The site on this bacterial recombinase family protein poses a mixed chemical problem. Greasy side chains lie among acidic and basic ones, so a binder must cover the nonpolar patches without burying a charge that lacks a partner.

Target sequence: MKKVAIYARVSTTDKEQDLDTQLIPLQEYVKSRGWEVFRVYSDKVSGATEKRQELSELMEGAYKRLFDIVLVYRFDRFARSTKHLIASLEEFSSLGIDFISYNENIDTSTPIGKAMFTIISAFAELERSII

Starting nanobody: QVKLQQSGGGLVQPGGSLRLSCAASESPYRILRMGWYRQAPGNQRELVATISSSGSTKYADSVKGRFTISRDNAKNTVYLQMNNLEPGDTAVYYCNLLALDSDNRLRDYWGQGTQVTVSS

Predicted starting complex, target first:
Amino acid sequence: MKKVAIYARVSTTDKEQDLDTQLIPLQEYVKSRGWEVFRVYSDKVSGATEKRQELSELMEGAYKRLFDIVLVYRFDRFARSTKHLIASLEEFSSLGIDFISYNENIDTSTPIGKAMFTIISAFAELERSII
Amino acid sequence: QVKLQQSGGGLVQPGGSLRLSCAASESPYRILRMGWYRQAPGNQRELVATISSSGSTKYADSVKGRFTISRDNAKNTVYLQMNNLEPGDTAVYYCNLLALDSDNRLRDYWGQGTQVTVSS
Repeated sequence: MKKVAIYARVSTTDKEQDLDTQLIPLQEYVKSRGWEVFRVYSDKVSGATEKRQELSELMEGAYKRLFDIVLVYRFDRFARSTKHLIASLEEFSSLGIDFISYNENIDTSTPIGKAMFTIISAFAELERSII
Repeated sequence: QVKLQQSGGGLVQPGGSLRLSCAASESPYRILRMGWYRQAPGNQRELVATISSSGSTKYADSVKGRFTISRDNAKNTVYLQMNNLEPGDTAVYYCNLLALDSDNRLRDYWGQGTQVTVSS
């Protein structure tokens, strides 16, 4: 049975609905595949500070091989930049951990999935710079 | 530990109505979704209705227009109003609560089950 680490990033302005919007479909996704949620890691984003302690704890769990999959609702909930996304995906690959982004329906276990994450990360970065 | 206590149910004639309720013994850290499932003898448990923390609802096609799910957040209680009941609605009805607990684990909680019987 595969174990899934869910990562979520929520805003300070609507954090309760934002988290629920991410977690409900992710739970259904995991259950539909016969997988198990190991742990939900969530960080809060504020304009003054953006500390990602739970992401650091997720990475520690990855090194300890506590889970097999990292699952996020959208990749922009995980990555701060294209460089950060690529580095994280390389790390997960070296550890044998798949990365899945639910909304984009992309899985790093495929070469096409890796390419799609790079492209979509560039669009997410552009979207953040406009807002 | 969260426990779900169901009430309501019973025997009713076709076309009748029943209201089920399900109360949580304590509030979990975060309720994501509450819902109702049912299981008739010899069948698998099936979804009837769900309501999310934001109030978004989903219904099985077989009950849409006849059943209404609602919740009272202050009482941590979910309700199922069942109208125009049919013999095919006969089943044990189970309350479900999907929660994120304080240890950051997702958990499903289940009620004890309530028998609903629709017969002439």

Every structure and binding outcome here is a computational prediction, not a measurement. Numbering is sequential along each chain rather than by an antibody scheme, and residues belong to the binder unless marked as the target's. Each variant is built on, and compared with, the baseline, meaning the best design so far.

## Variant 1: P28D and D108E

Q: P28 in CDR1 has no steady target contact, while D108 in CDR3 forms a salt bridge with target K31. Would P28D with D108E likely compromise the binder's hold?

A: Unlikely; the predicted hold tightens, and both mutations enter the baseline. E108 keeps the bridge and D28 stays out of contact. S54 gains packing on target Q17 and a backbone hydrogen bond to target D20, while R30 loses its bridge to target D20 and L32 leaves target I24. The longer acid may let the binder settle differently, but neither mutation is tested alone.

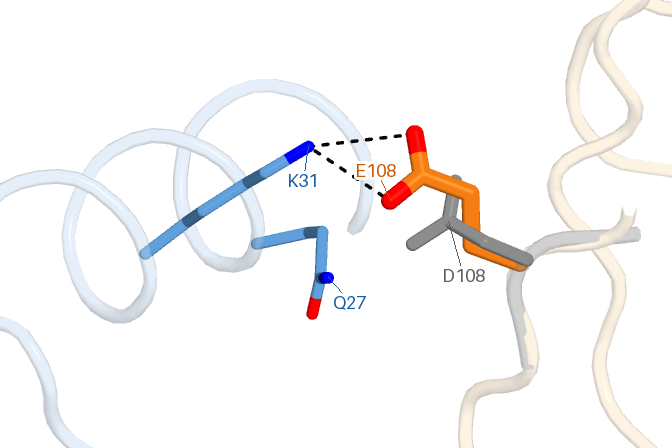
D108E near target Q27 and K31, with the old side chain gray, the new one orange and target residues blue. Throughout, dashed lines are the polar contacts of just the one model drawn; the description keeps to bonds found in a majority of the models.

## Variant 2: R33F and S53P

Q: R33 in CDR1 packs against target I24 and pairs with target E28. S53 in CDR2 hydrogen-bonds to target D20 through backbone and side chain. Is predicted binding better after R33F and S53P, or not?

A: Not. It's far worse, with no reliable pose. Phenylalanine has no charge, and proline lacks both hydroxyl and backbone NH, so either could be responsible.

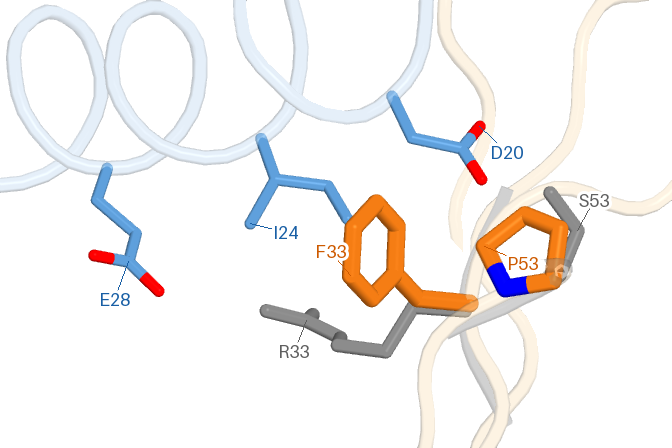
R33F and S53P overlaid on the baseline pose, near target D20, I24 and E28.

## Variant 3: L32I

Q: L32 in CDR1 rests against target L23. Is L32I a predicted upgrade over the baseline?

A: Yes, it's an upgrade, and it is carried forward. I32 packs against target D20, L23 and I24, and L100 now reaches target L23 too. Branching nearer the backbone probably fits this helical surface more snugly.

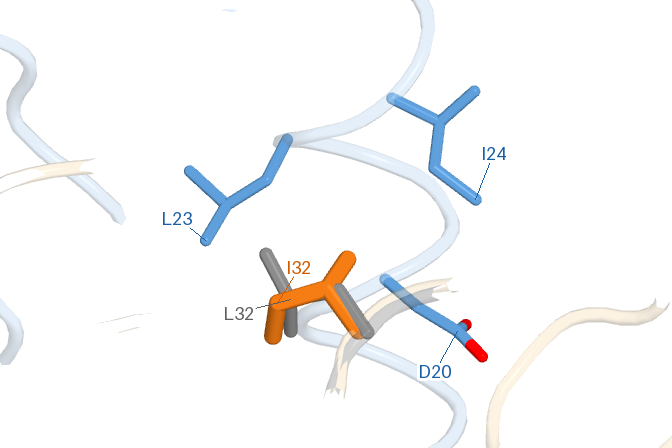
L32I beside target D20, L23 and I24.

## Variant 4: S53L and S54T

Q: S53 and S54 in CDR2 each hydrogen-bond to target D20 through backbone and side chain. Would S53L with S54T likely weaken the hold?

A: Yes, the predicted hold is much weaker. L53 meets target E16 and T54 meets target Q17. Their backbone bonds survive, but their side-chain bonds to target D20 vanish, as does that of S52. Threonine still has a hydroxyl, so fit probably matters alongside chemistry.

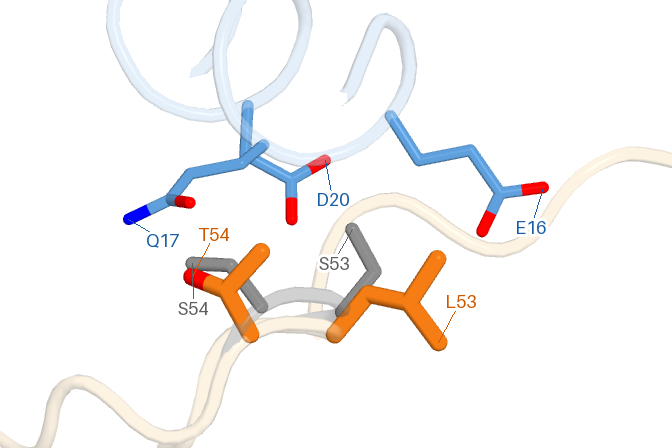
S53L and S54T near target E16, Q17 and D20.

## Variant 5: T57I

Q: T57 in CDR2 makes no lasting target contact. Does T57I improve predicted binding, or not?

A: Not better; about unchanged, so the baseline keeps T57. I57 also misses the target, which probably leaves its extra nonpolar surface nothing to cover.

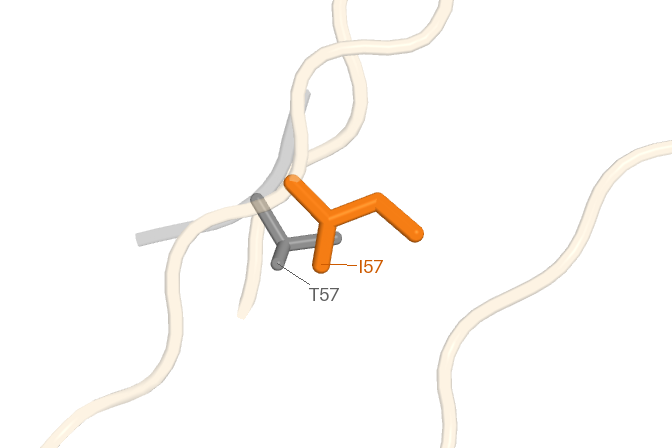
T57I, with no target residue close enough to draw.

## Variant 6: L100F and D103A

Q: In CDR3, L100 packs against target L23 and V40, and D103 grazes target R39. Is L100F with D103A a predicted upgrade?

A: No, it's a downgrade. The binder adopts a different pose, with F100 against target H84, A87 and S88, and A103 out of contact. The ring may fit the original patch poorly, though losing the acid could also matter.

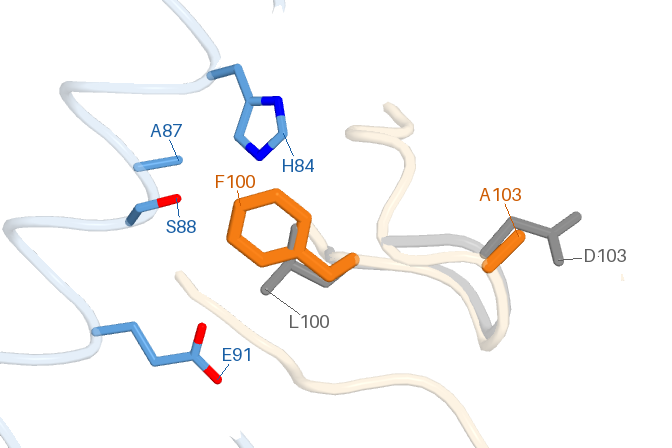
L100F and D103A in superimposed binders, with target H84, A87, S88 and E91.

## Variant 7: S54N and L106E

Q: S54 hydrogen-bonds to target D20, and L106 in CDR3 lies against target Q27 and V37. Would S54N with L106E likely compromise the hold?

A: Yes, severely; the prediction finds no convincing pose. Glutamate would bring a charge onto a largely nonpolar patch, and asparagine may not reproduce serine's bonding geometry. Their effects cannot be separated.

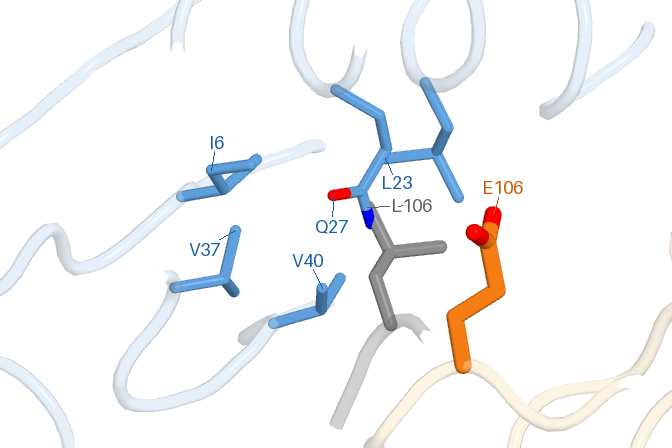
L106E near target I6, L23, Q27, V37 and V40.

## Variant 8: I32D and L100R

Q: I32 covers target D20, L23 and I24, while L100 covers target L23 and V40. After I32D and L100R, is binding expected to be better, or not?

A: Not. It's predicted to be far worse, and the binder's placement is uncertain. Both mutations put charges where hydrocarbon surfaces met, and D32 would probably also repel target D20.

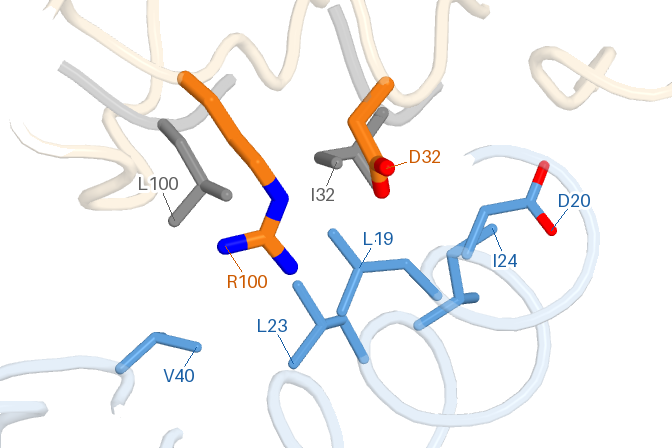
I32D and L100R overlaid on the baseline pose, near target L19, D20, L23, I24 and V40.

## Variant 9: N104F

Q: N104 in CDR3 makes a backbone-to-backbone hydrogen bond with target V40, on a strand. Does N104F upgrade the baseline's predicted binding?

A: No, it's a downgrade. F104 keeps that bond and packs against target R39, and R30 picks up target E16, but L100 loses target L23. The ring may shift the loop, trading sheltered packing for a more exposed contact.

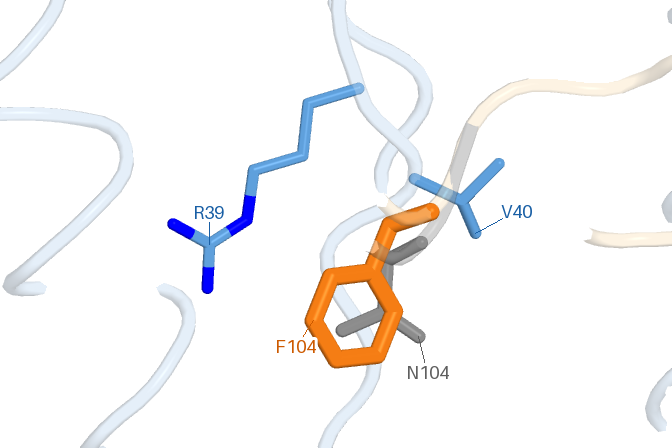
N104F beside target R39 and V40.

## Variant 10: R30Y and R33K

Q: In this baseline's CDR1, R30 brushes target L19 and R33 packs against target I24. Would R30Y with R33K likely loosen the hold?

A: Yes, the modelled hold is far looser. Yet Y30 packs against target L19, and K33 keeps target I24 while forming a salt bridge with target E28. These contacts do not explain the loss.

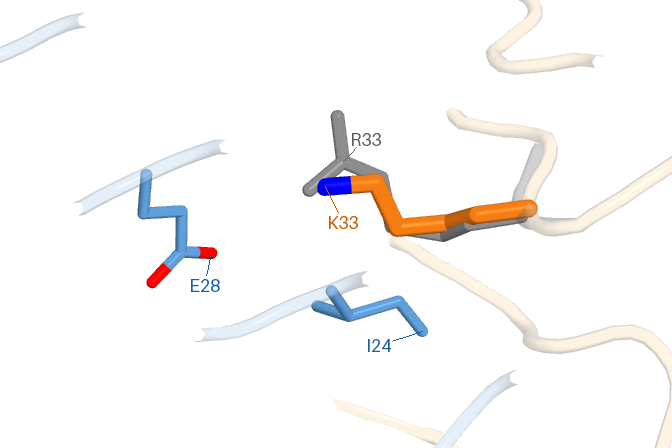
R33K beside target I24 and E28.

## Variant 11: R33Y and S53R

Q: R33 leans on target I24, and S53 hydrogen-bonds to target D20. Is predicted binding better with R33Y and S53R, or not?

A: Not. It's much worse. Y33 still contacts target I24, and both R53 and R30 form salt bridges with target D20, but the hydrogen bonds from positions 52 to 54 disappear. Charge pairing seems a poor substitute for that network, and removing R33's charge may add to the cost.

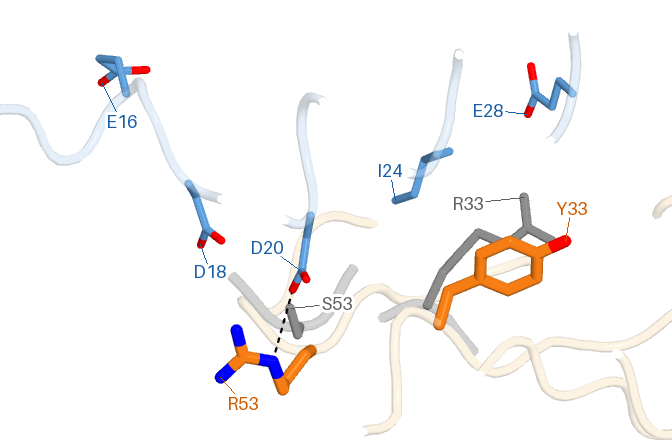
R33Y and S53R near target E16, D18, D20, I24 and E28.

## Variant 12: L100F and L106M

Q: L100 contacts target L23 and V40, and L106 contacts target Q27 and V37. Is L100F with L106M expected to be an upgrade?

A: No, it's a large predicted downgrade, without a dependable pose. Both replacements are nonpolar, so shape probably matters here. Both variants containing L100F lose the original pose, although neither isolates it.

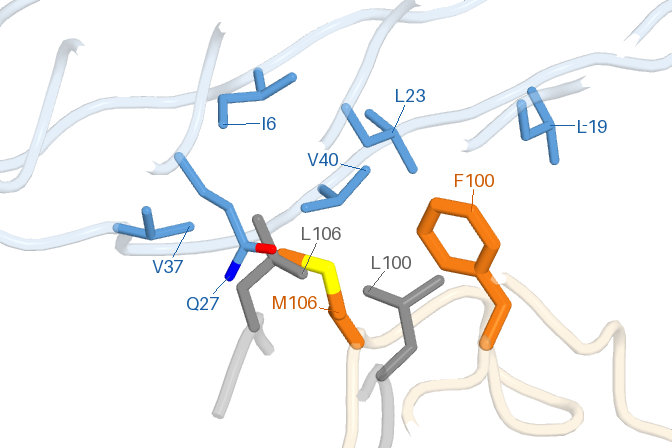
L100F and L106M near target I6, L19, L23, Q27, V37 and V40.

## Variant 13: S52H

Q: S52 in CDR2 packs against target D20 and hydrogen-bonds to it. Would S52H likely compromise the hold?

A: Yes, and the predicted loss is large. H52 packs against target D20 and I24, and R30 bridges to target D20. However, that aspartate loses its hydrogen bonds from position 52, from S54 and from the S53 backbone. The ring probably pushes the loop out of position.

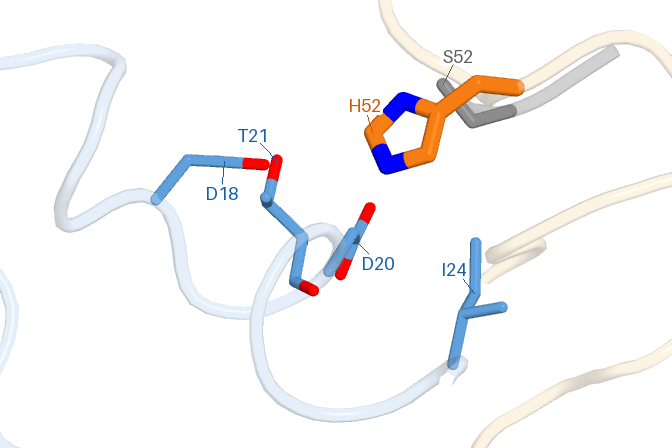
S52H near target D18, D20, T21 and I24.

## Variant 14: S53R

Q: S53 holds target D20 through its hydroxyl and backbone. Is computed binding better after S53R alone, or not?

A: Not. It's worse. R53 pairs with target E16, and all three serine positions lose their hydrogen bonds to target D20, suggesting that they work as a unit. The drop is smaller than in variant 11, hinting that R33Y carries its own cost.

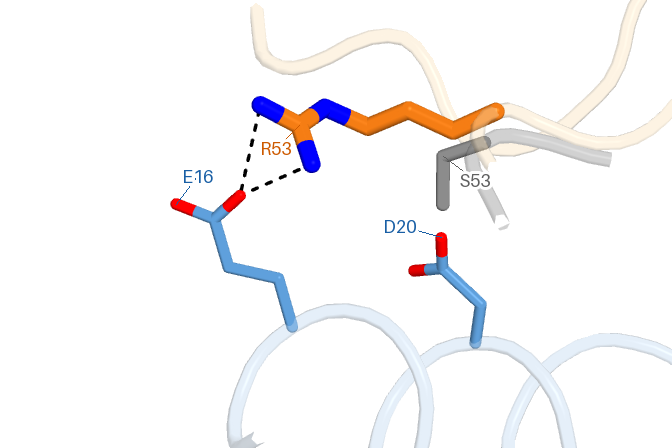
S53R near target E16 and D20.

## Variant 15: S56R and R107L

Q: Neither S56 in CDR2 nor R107 in CDR3 steadily touches the target. Is S56R with R107L a predicted upgrade?

A: Yes, it's an upgrade, and both mutations join the baseline. R56 only skims target T21, and L107 makes no steady contact, so the contacts explain little. Moving a positive charge toward the acidic helix might help, but neither mutation can be credited alone.

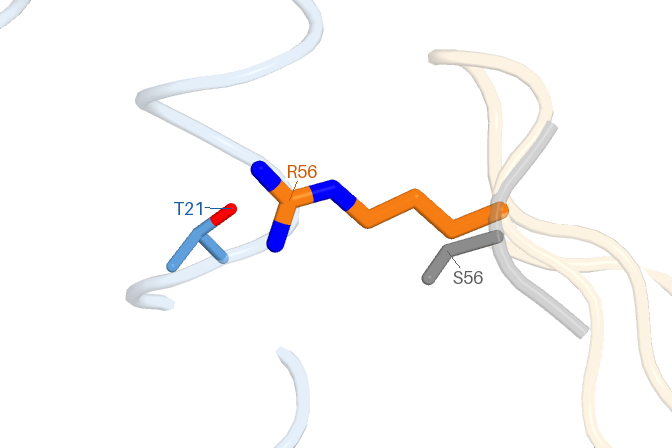
S56R near target T21.

## Variant 16: S54K and R56Q

Q: S54 hydrogen-bonds to target D20, and R56 lightly touches target T21. Would S54K with R56Q likely weaken the hold?

A: Yes, the predicted hold weakens. K54 packs against target Q17, which Q56 just grazes. R30 bridges to target D20, but positions 52 and 54 and the S53 backbone let go of it. Disrupting the serine cluster is a plausible cause, though losing R56 may contribute.

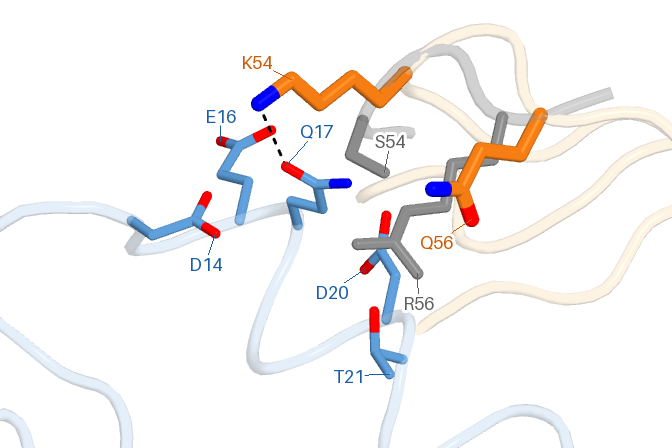
S54K and R56Q near target D14, E16, Q17, D20 and T21.

## Variant 17: R30Y and L107R

Q: R30 now packs against target L19, while L107 has no steady contact. Is predicted binding better after R30Y and L107R, or not?

A: Not. It's far worse. Y30 keeps target L19 and R107 stays clear, so the contacts offer no explanation. R30Y also appears in variant 10, which casts suspicion on losing this arginine near acidic target residues, but it is never tested alone.

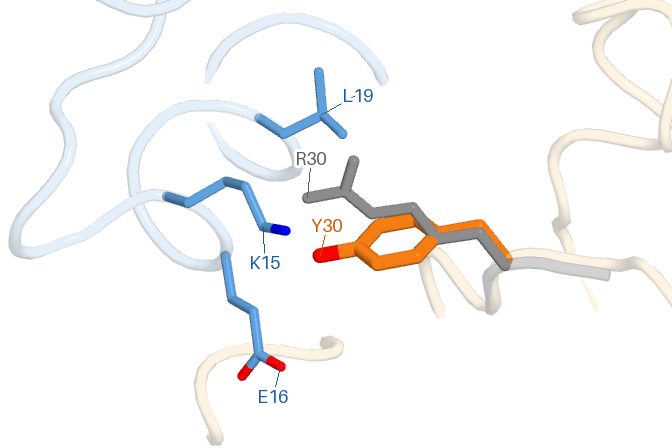
R30Y near target K15, E16 and L19.

## Variant 18: S53N and S54L

Q: S53 and S54 both grip target D20 with backbone and hydroxyl. Is S53N with S54L a predicted upgrade?

A: No, it's a steep downgrade. N53 keeps only the backbone bond, L54 packs against target D18 instead, and S52 loses target D20. Larger side chains again seem unable to preserve the close fit.

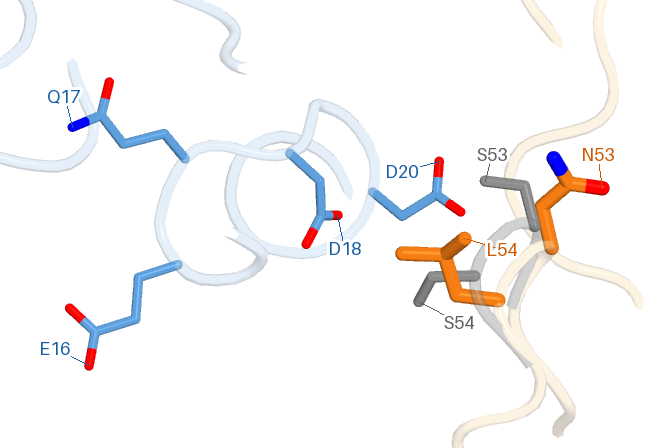
S53N and S54L near target E16, Q17, D18 and D20.

## What this target wants

The best design is variant 15, which carries P28D, L32I, S56R, R107L and D108E. It is predicted to bind far better than the starting nanobody, with a confidently modelled interface.

Final nanobody: QVKLQQSGGGLVQPGGSLRLSCAASESDYRIIRMGWYRQAPGNQRELVATISSSGRTKYADSVKGRFTISRDNAKNTVYLQMNNLEPGDTAVYYCNLLALDSDNRLLEYWGQGTQVTVSS

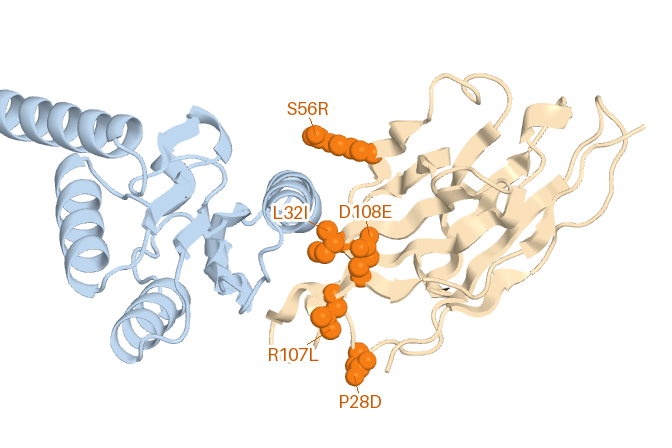
The final complex, with the target pale blue, the binder pale orange and side chains that differ from the start as orange spheres.

The predictions favor small hydrogen-bond donors around target D20, supplied by S52, S53 and S54. Beside them, they favor aliphatic packing: I32 on target L19, D20, L23 and I24, L100 on target L23 and V40, and L106 on target Q27, V37 and V40. L98, never varied, also rests on target Q27.

At the edges, the favored design places R30 against target L19, pairs R33 with target E28 and E108 with target K31, and bonds the N104 backbone to target V40. The predictions argue against replacing the three serines or putting phenylalanine at 104. Less certainly, since these mutations come in pairs, they discourage charges at 32, 100 and 106, a ring at 100, and replacing R30 or R33. Throughout, a new contact or salt bridge seems a poor trade if it disturbs the serines around target D20.